Student: This site, on a tail fiber assembly protein from Enterobacteriaceae, mixes greasy and aromatic side chains with charged ones. How can a nanobody cover the oily parts without burying an unpaired charge?

The target is: GCTFVAPPEDKPTFVTLWNGTEWIYLKDLRGQLAWNTGTREAITILEVGPVPDGYTLKMPGQFDEWNGSAWVKNEEAERAYLIAQADRQKTKLLSAASEQISLLSYAVSSGQA

The starting nanobody is: EVQLVESGGGLVQPGGSLRLSCAASGRTDDLLGLAWFRQAPGQEREFVAGINFVEDTTLYADSVRGRFTNSRDNSKNTLYLQMNSLRAEDTAVYYCAANEYVAVRGFDDPKKWDYWGQGTLVTVSS

Folding the sequences together gives this model.
């Protein structure tokens, strides 16, 4: 005949589940964020069970790419971003300087009679 | 999926020491158990030591308690077994095992573990 085994003691952050043979503990991941390893898009985990295939609980950084077990920074992408940022700042400074030169040139020209 | 790779096995004299390593990779986010098992020739695989993250406990087989120390590095991806005062009966292939769950009973039962490494041989002889 069948023998029922009583559920074990509840534990914070875990859930119990009967797997067909025995009681087991699993992490209760519901409400936690997971990130797609290909797109870096986040989802909220809504169901009891393992982390969905293609997702990780590890939060990616801005330039990270997934190598199969960890996020690894794409150094080339970071360098490109930093160069573009520096170029934008340089353009801003050159535009401000050019405006001051134009104002000065106008003042000099208009002072001639 | 989780991959486990053991290292550190070798030949050592009785009374000597070895430190085994188990590197875990892949989806290690929700592992709840990490353990060492061993198998001597002609014997069934037996529990050596393990970490139960649900109970927050480290367990040891009676035969190794006081001689072996089970630990993890801070990265949580590597399990270590420090084996001191080695005896001839410690000769075995040592296996790392991992689970994404913990069975309420039988933490020491090898049939209840899903992920296994390839094993590393420890030989204790003079």
């Amino acid at each position: 005949g069948c023998t029922f085994v009583a559920p074990p003691e509840d534990k914070p952050t875990f859930v119990t589940l009967w797997n067909g043979t025995e009681w087991i503990y699993l992490k209760d991941l519901r409400g936690q964020l997971a990130w797609n390893t290909g797109t870096r898009e986040a989802i909220t985990i809504l169901e009891v069970g393992p982390v969905p295939d293609g997702y990780t609980l590890k939060m990616p950084g801005q330039f990270d790419e997934w190598n199969g077990s960890a996020w690894v920074k794409n150094e080339e992408a970071e360098r490109a971003y930093l160069i573009a940022q520096a170029d934008r700042q340089k353009t801003k400074l050159l535009s401000a300087a050019s405006e001051q030169i134009s104002l000065l040139s106008y003042a000099v020209s208009s002072g001639q009679a | 999926e989780v991959q486990l790779v053991e290292s550190g096995g070798g030949l050592v004299q009785p009374g000597g020491s070895l430190r085994l390593s188990c590197a875990a990779s892949g989806r290690t986010d929700d592992l709840l158990g990490l353990a060492w098992f061993r198998q001597a020739p002609g014997q069934e695989r037996e529990f050596v030591a393990g970490i139960n993250f649900v109970e927050d406990t480290t367990l040891y087989a009676d035969s190794v308690r006081g001689r072996f120390t089970n630990s993890r590095d801070n990265s949580k991806n590597t399990l270590y077994l420090q084996m001191n005062s080695l005896r001839a009966e410690d000769t075995a292939v040592y296996y790392c095992a991992a689970n994404e769950y913990v069975a309420v009973r039988g933490f020491d039962d090898p049939k209840k573990w899903d992920y296994w490494g390839q094993g590393t041989l420890v030989t204790v002889s003079s």

Tutor: We can compare each design with the best so far, called the reference. All structures and binding outcomes here are computed, not measured. Numbering runs sequentially along each chain, rather than by an antibody scheme.

Student: What do the nanobody mutations Val54Leu in CDR2 and Lys112His in CDR3 do?

Tutor: The starting nanobody has no reliable placement on the target, so none of its residues has known contacts. Predicted affinity falls with this pair, and the placement stays uncertain.

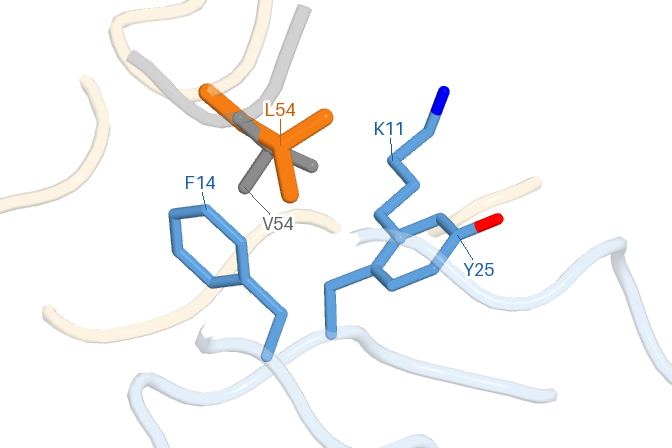
Val54Leu with target Lys11, Phe14 and Tyr25; close-ups show old side chains in gray, new ones in orange and target residues in blue. Throughout, dashed lines are the polar contacts of just the one model drawn; the text follows the consensus of the predictions, so the two can differ.

Student: And Arg27Tyr, in CDR1?

Tutor: Predicted affinity is about the same. The tyrosine finds no lasting partner on the target.

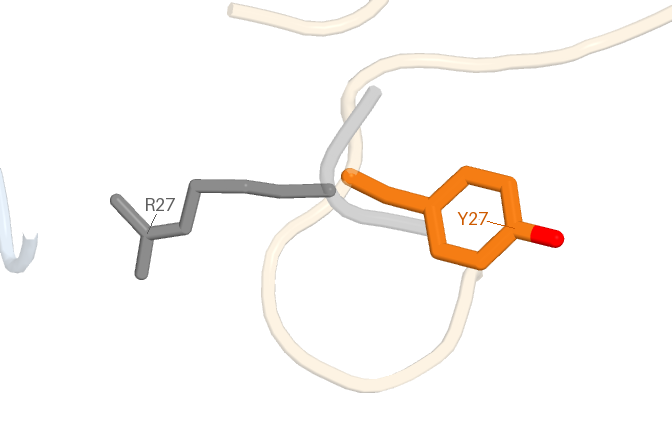
Arg27Tyr, with the old binder laid onto the new pose and no target residue close enough to draw.

Student: What about Gly26Pro with Leu32Phe, both in CDR1?

Tutor: They are predicted to impair binding. Proline restricts the backbone and phenylalanine adds bulk, but without a dependable pose neither can be blamed.

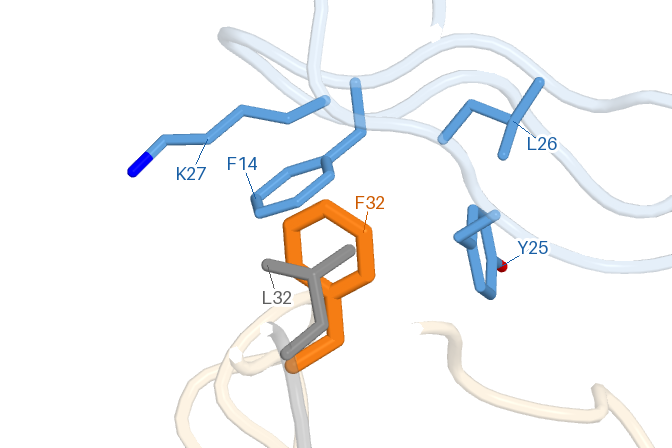
Leu32Phe with target Phe14, Tyr25, Leu26 and Lys27.

Student: Suppose we combine Leu31Gly in CDR1 with Val104Leu in CDR3.

Tutor: Predicted affinity decreases. One side chain disappears and another grows, but no trustworthy contacts show which matters.

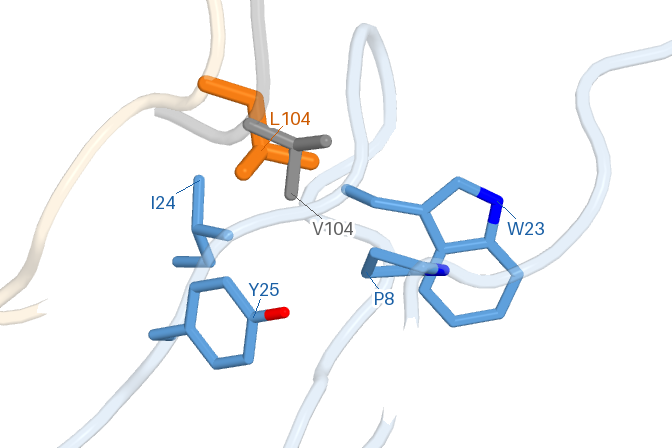
Val104Leu with target Pro8, Trp23, Ile24 and Tyr25.

Student: Arg27Met and Asp29Leu swap CDR1 charges for hydrophobic groups. What follows?

Tutor: Predicted affinity hardly moves, and the greasier loop still does not settle on the target.

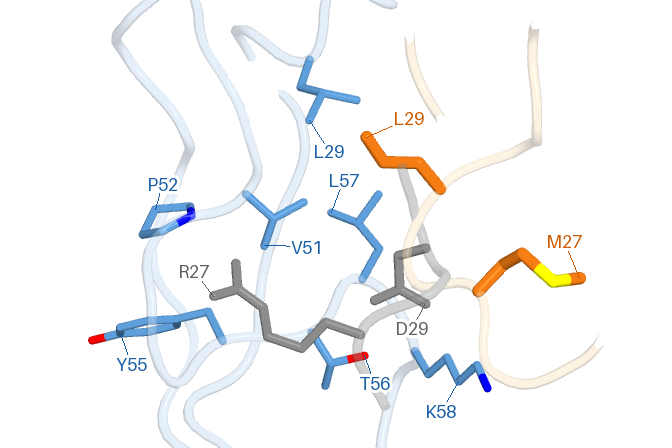
Asp29Leu and Arg27Met with target Leu29, Val51, Pro52 and Tyr55 through Lys58.

Student: How about Asp30Glu in CDR1 with Phe53Lys in CDR2?

Tutor: Lengthening the acid and trading the ring for a charge leaves predicted binding similar, with the pose unresolved.

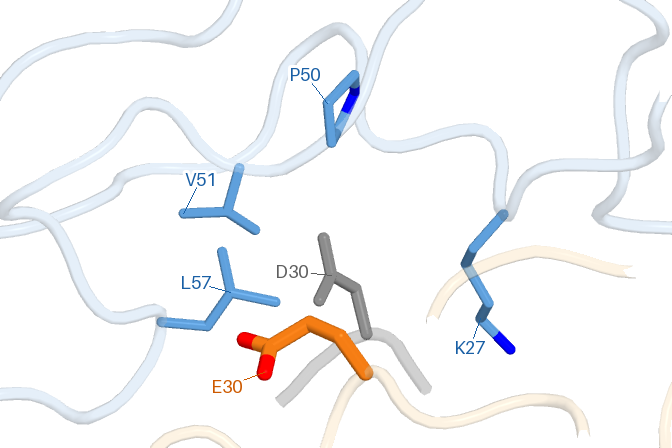
Asp30Glu with target Lys27, Pro50, Val51 and Leu57.

Student: And Asp29Asn with Lys112Tyr?

Tutor: Both remove a charge, with little effect on predicted affinity. No convincing placement emerges.

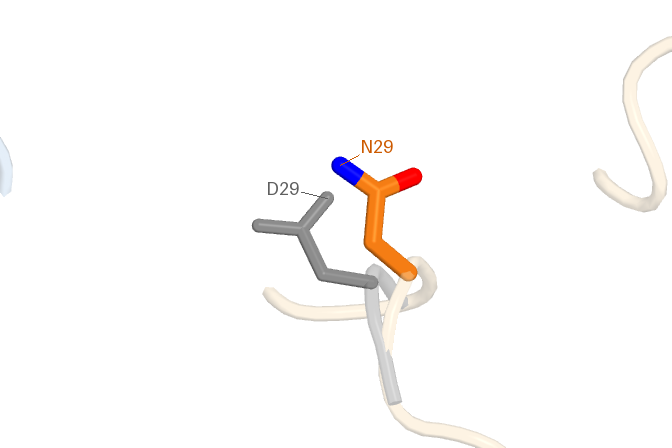
Asp29Asn, with the old binder laid onto the new pose and no target residue close enough to draw.

Student: What happens with Tyr101Ile and Ala103Lys in CDR3?

Tutor: This pair is predicted to diminish binding. The lost ring or the added charge could be responsible, but the pose is too uncertain to tell.

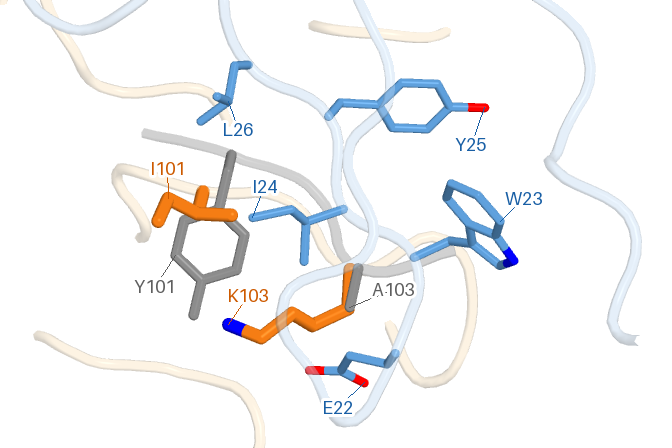
Tyr101Ile and Ala103Lys with target Glu22 through Leu26.

Student: What of Thr28Ile in CDR1 with Val54Ile?

Tutor: Predicted affinity is lower, and again no reliable contacts explain it.

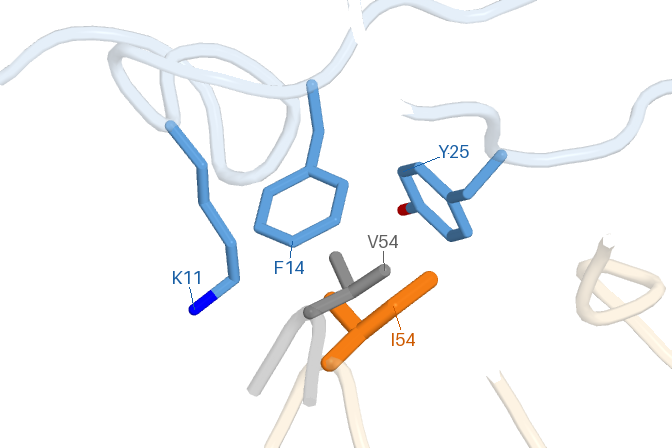
Val54Ile with target Lys11, Phe14 and Tyr25.

Student: And Ala103Val alone?

Tutor: Predicted affinity rises, and this design becomes the reference. The nanobody now has a credible pose, with Val103 against the target's Glu22. Valine adds nonpolar surface and favors an extended backbone, which may help CDR3 lie along the target's strand.

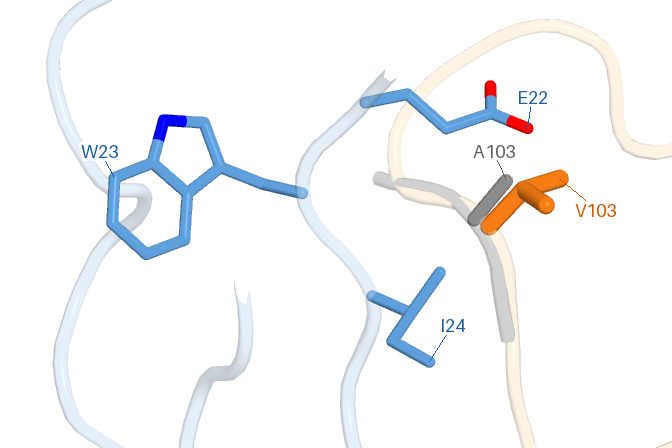
Ala103Val with target Glu22, Trp23 and Ile24.

Student: Keeping Val103, what do Arg27Gly and Arg105Lys do?

Tutor: Arg27 forms a salt bridge with the target's Asp53 and hydrogen bonds to the backbone of its Val51 and Pro52. Arg105, in CDR3, only grazes target Glu22. Predicted affinity is essentially unchanged. Lys105 keeps that faint contact, while Gly27 just brushes target Lys58. Hydrogen bonds also vanish from Gly26 to target Ser69, and from Asp29 to target Lys27 and Leu57. The contacts do not explain why these losses cost so little.

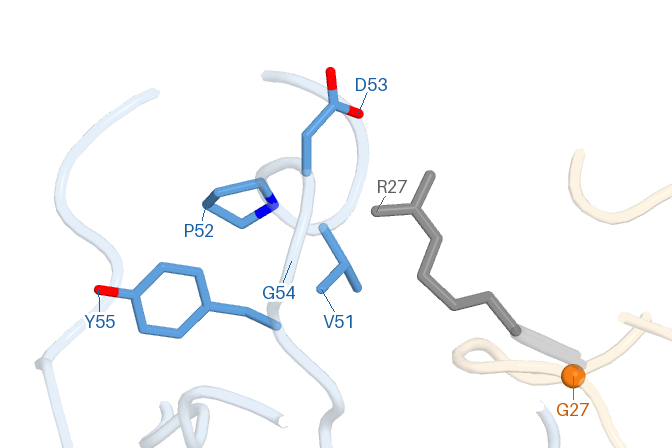
Arg27Gly with target Val51 through Tyr55.

Student: What about Gly26Leu with Leu32Phe on this reference?

Tutor: Gly26 bonds through its backbone to the target's Ser69, and Leu32 nestles against the target's Phe14, Leu26 and Lys27. Predicted affinity falls sharply, and the pose becomes unreliable. Either larger side chain might crowd the interface.

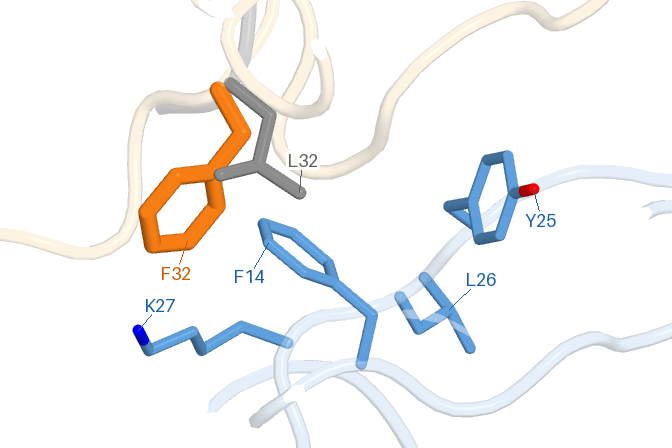
Leu32Phe with target Phe14, Tyr25, Leu26 and Lys27.

Student: And Phe53Met?

Tutor: Phe53 only skims the target's Phe14. Predicted binding holds steady. Methionine makes the same marginal contact, suggesting that the ring contributes little.

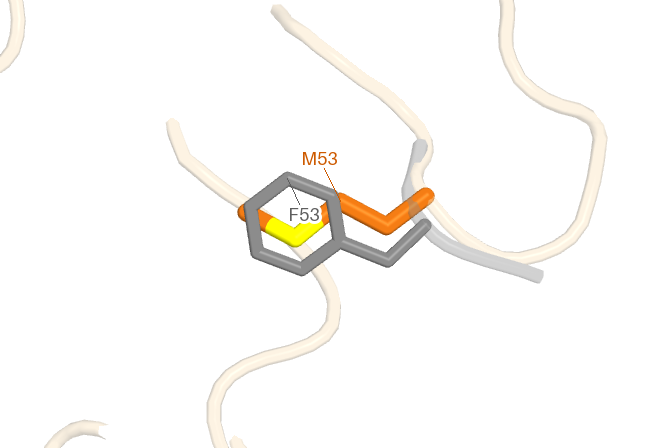
Phe53Met, with no target residue close enough to draw.

Student: What does Gly26Thr do by itself?

Tutor: It alters the residue whose backbone bonds to target Ser69. Predicted affinity decreases greatly, and no dependable pose remains. Position 26 probably needs glycine's small size or its freedom to adopt unusual backbone angles.

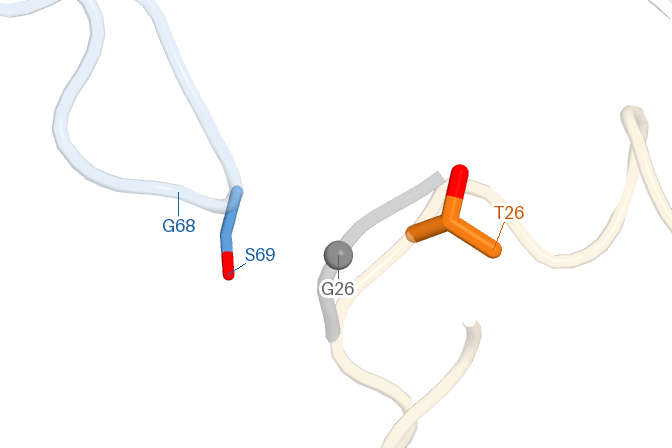
Gly26Thr, laid onto the earlier design's pose, with target Gly68 and Ser69.

Student: How does Asp30Glu fare with Val54Pro?

Tutor: Asp30 hydrogen bonds to the backbone of target Val51, while Val54 rests against the target's Lys11, Phe14 and Tyr25. The pair is predicted to impair binding severely, and the placement is lost. Glutamate might overreach, or proline might distort CDR2; their effects cannot be separated.

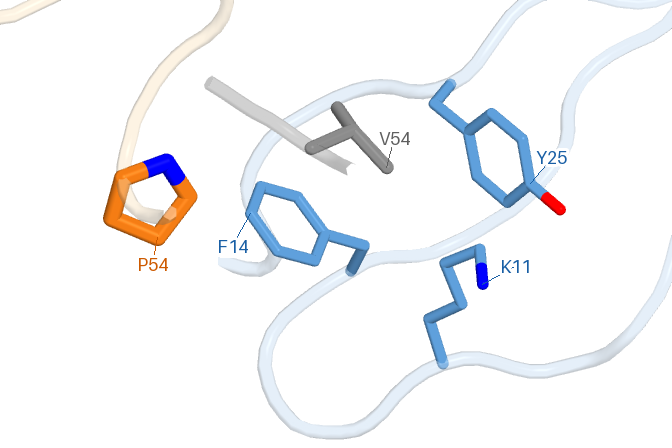
Val54Pro, laid onto the earlier design's pose, with target Lys11, Phe14 and Tyr25.

Student: And Glu55His in CDR2 with Tyr101Val?

Tutor: Glu55 pairs with the target's Lys11, and Tyr101 covers its Ile24 and Leu26. Predicted affinity is lower, with no secure pose. Histidine cannot supply the negative charge and valine covers less surface, so either could matter.

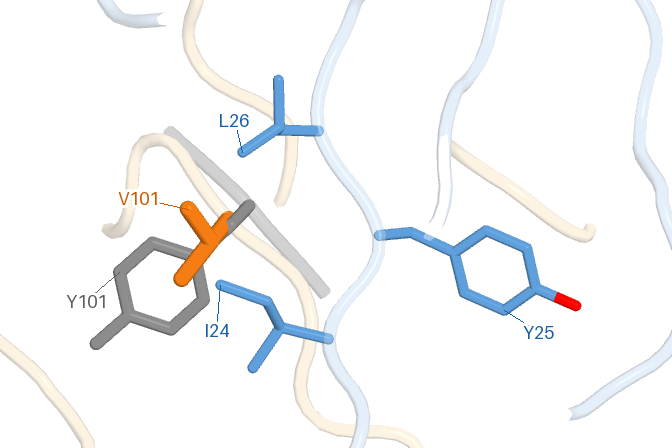
Tyr101Val with target Ile24, Tyr25 and Leu26.

Student: What about Glu100Lys and Lys112His in CDR3?

Tutor: Glu100 lightly touches target Leu26, while Lys112 lies against target Glu22 and forms a salt bridge with it. Predicted affinity increases, so both mutations join Val103 in the reference. Lys100 grazes the target's Leu26 and Pro50, and His112 only brushes its Glu22. Asp30 gains packing against target Pro50, while Val103 loses its packing against Glu22. These contacts give no clear reason for the gain, though that salt bridge appears dispensable.

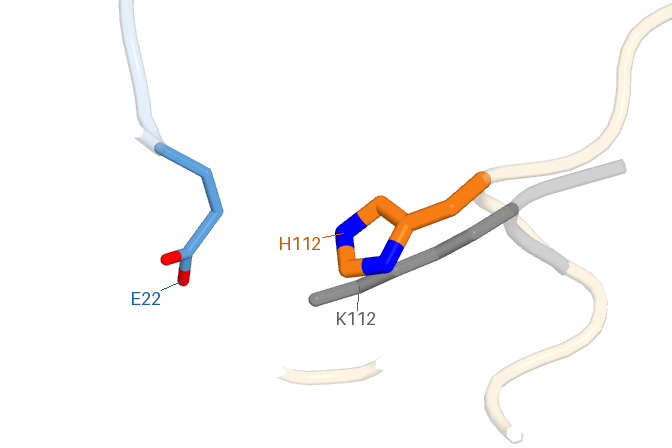
Lys112His with target Glu22.

Student: From there, what do Gly26Asn and Val54Phe do?

Tutor: Gly26 still bonds to target Ser69, and Val54 still meets target Lys11, Phe14 and Tyr25. Predicted affinity is much lower. Asn26 merely skims the target's Gly68 and Ser69, without the hydrogen bond. Phe54 keeps Lys11 and Phe14 but loses Tyr25, and Leu32 stops packing against target Lys27. Losing glycine may be enough, judging by Gly26Thr, but the bulky ring could contribute.

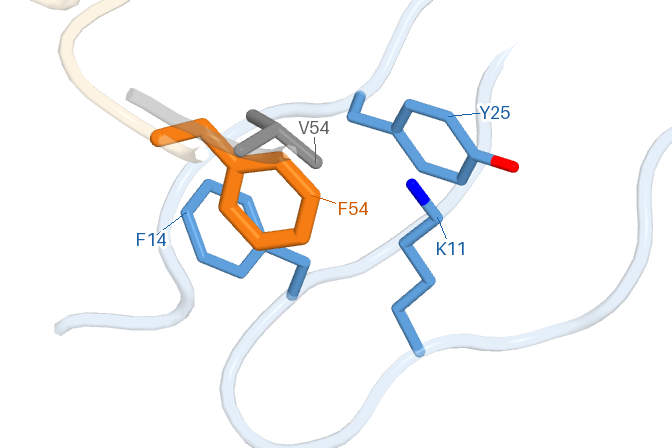
Val54Phe with target Lys11, Phe14 and Tyr25.

Student: And Arg27Tyr with Phe53Gly?

Tutor: Arg27 pairs with the target's Asp53 and bonds to its Val51 backbone; the nanobody's Phe53 hardly reaches target Phe14. Together these mutations are predicted to boost binding, and both are kept. Tyr27 hydrogen bonds to target Thr37 and packs against it and the target's Gly54, Tyr55 and Trp66. Gly53 remains marginal, Val103 now rests on target Ile24, and Asp30 loses its packing against target Pro50.

A ring with a hydroxyl plausibly suits this aromatic, partly polar patch. Still, neither mutation is isolated on this reference, and Arg27Tyr alone made little difference to the starting nanobody.

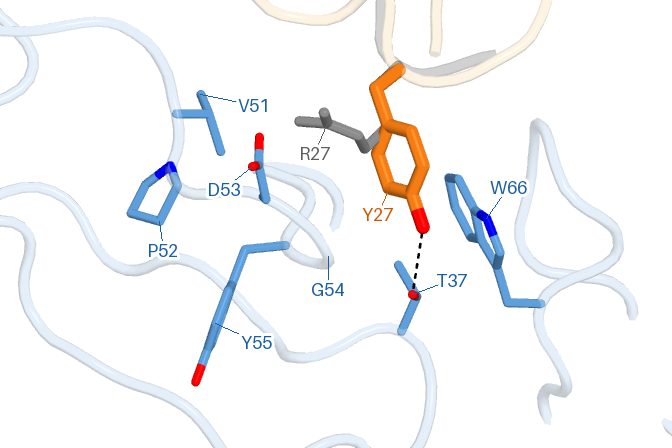
Arg27Tyr with target Thr37, Val51 through Tyr55, and Trp66.

Student: Which design is best overall?

Tutor: The one carrying Arg27Tyr, Phe53Gly, Glu100Lys, Ala103Val and Lys112His. Its predicted affinity is far higher than the starting nanobody's, and its interface is modelled with confidence.

Its sequence is: EVQLVESGGGLVQPGGSLRLSCAASGYTDDLLGLAWFRQAPGQEREFVAGINGVEDTTLYADSVRGRFTNSRDNSKNTLYLQMNSLRAEDTAVYYCAANKYVVVRGFDDPKHWDYWGQGTLVTVSS

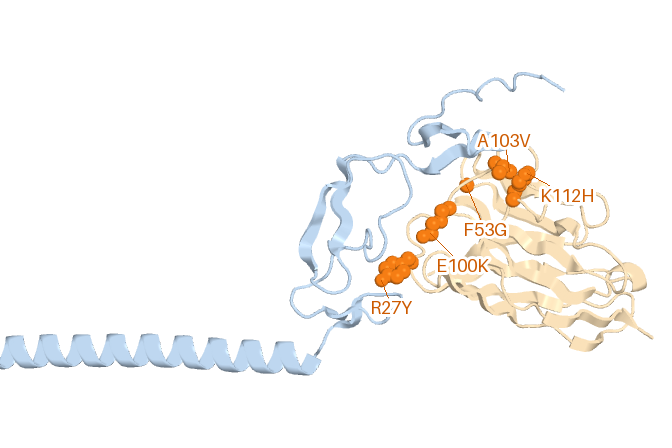
The final complex, with the target pale blue, the binder pale orange and side chains that differ from the start as orange spheres.

Student: So what does this target want from a binder?

Tutor: The predictions favor a CDR3 that pairs with the target's strand: Val102 and Val104 make backbone hydrogen bonds with target Tyr25 and Trp23, respectively. Hydrophobic side chains cover that strand, with Tyr101 on Ile24 and Leu26, Val103 on Ile24, and Val104 on Pro8, Trp23 and Tyr25.

In CDR1 they favor glycine at 26, tyrosine at 27 in this setting, and leucine at 32 against target Phe14, Leu26 and Lys27. Short acids supply polar contacts: Asp29 bonds to the target's Thr56 and Leu57 backbone and pairs with its Lys58, while Asp30 bonds to its Val51 backbone. In CDR2, compact Val54 sits beside Glu55, which answers the charge of target Lys11, and position 53 seems to need no ring. The framework's Glu1 remains near target Asp53, a possible repulsion that is untested.

Above all, the predictions argue against replacing Gly26. Changing Leu32, Val54 or Tyr101 also accompanies lower predicted affinity every time, though always alongside another mutation, so those warnings are less certain.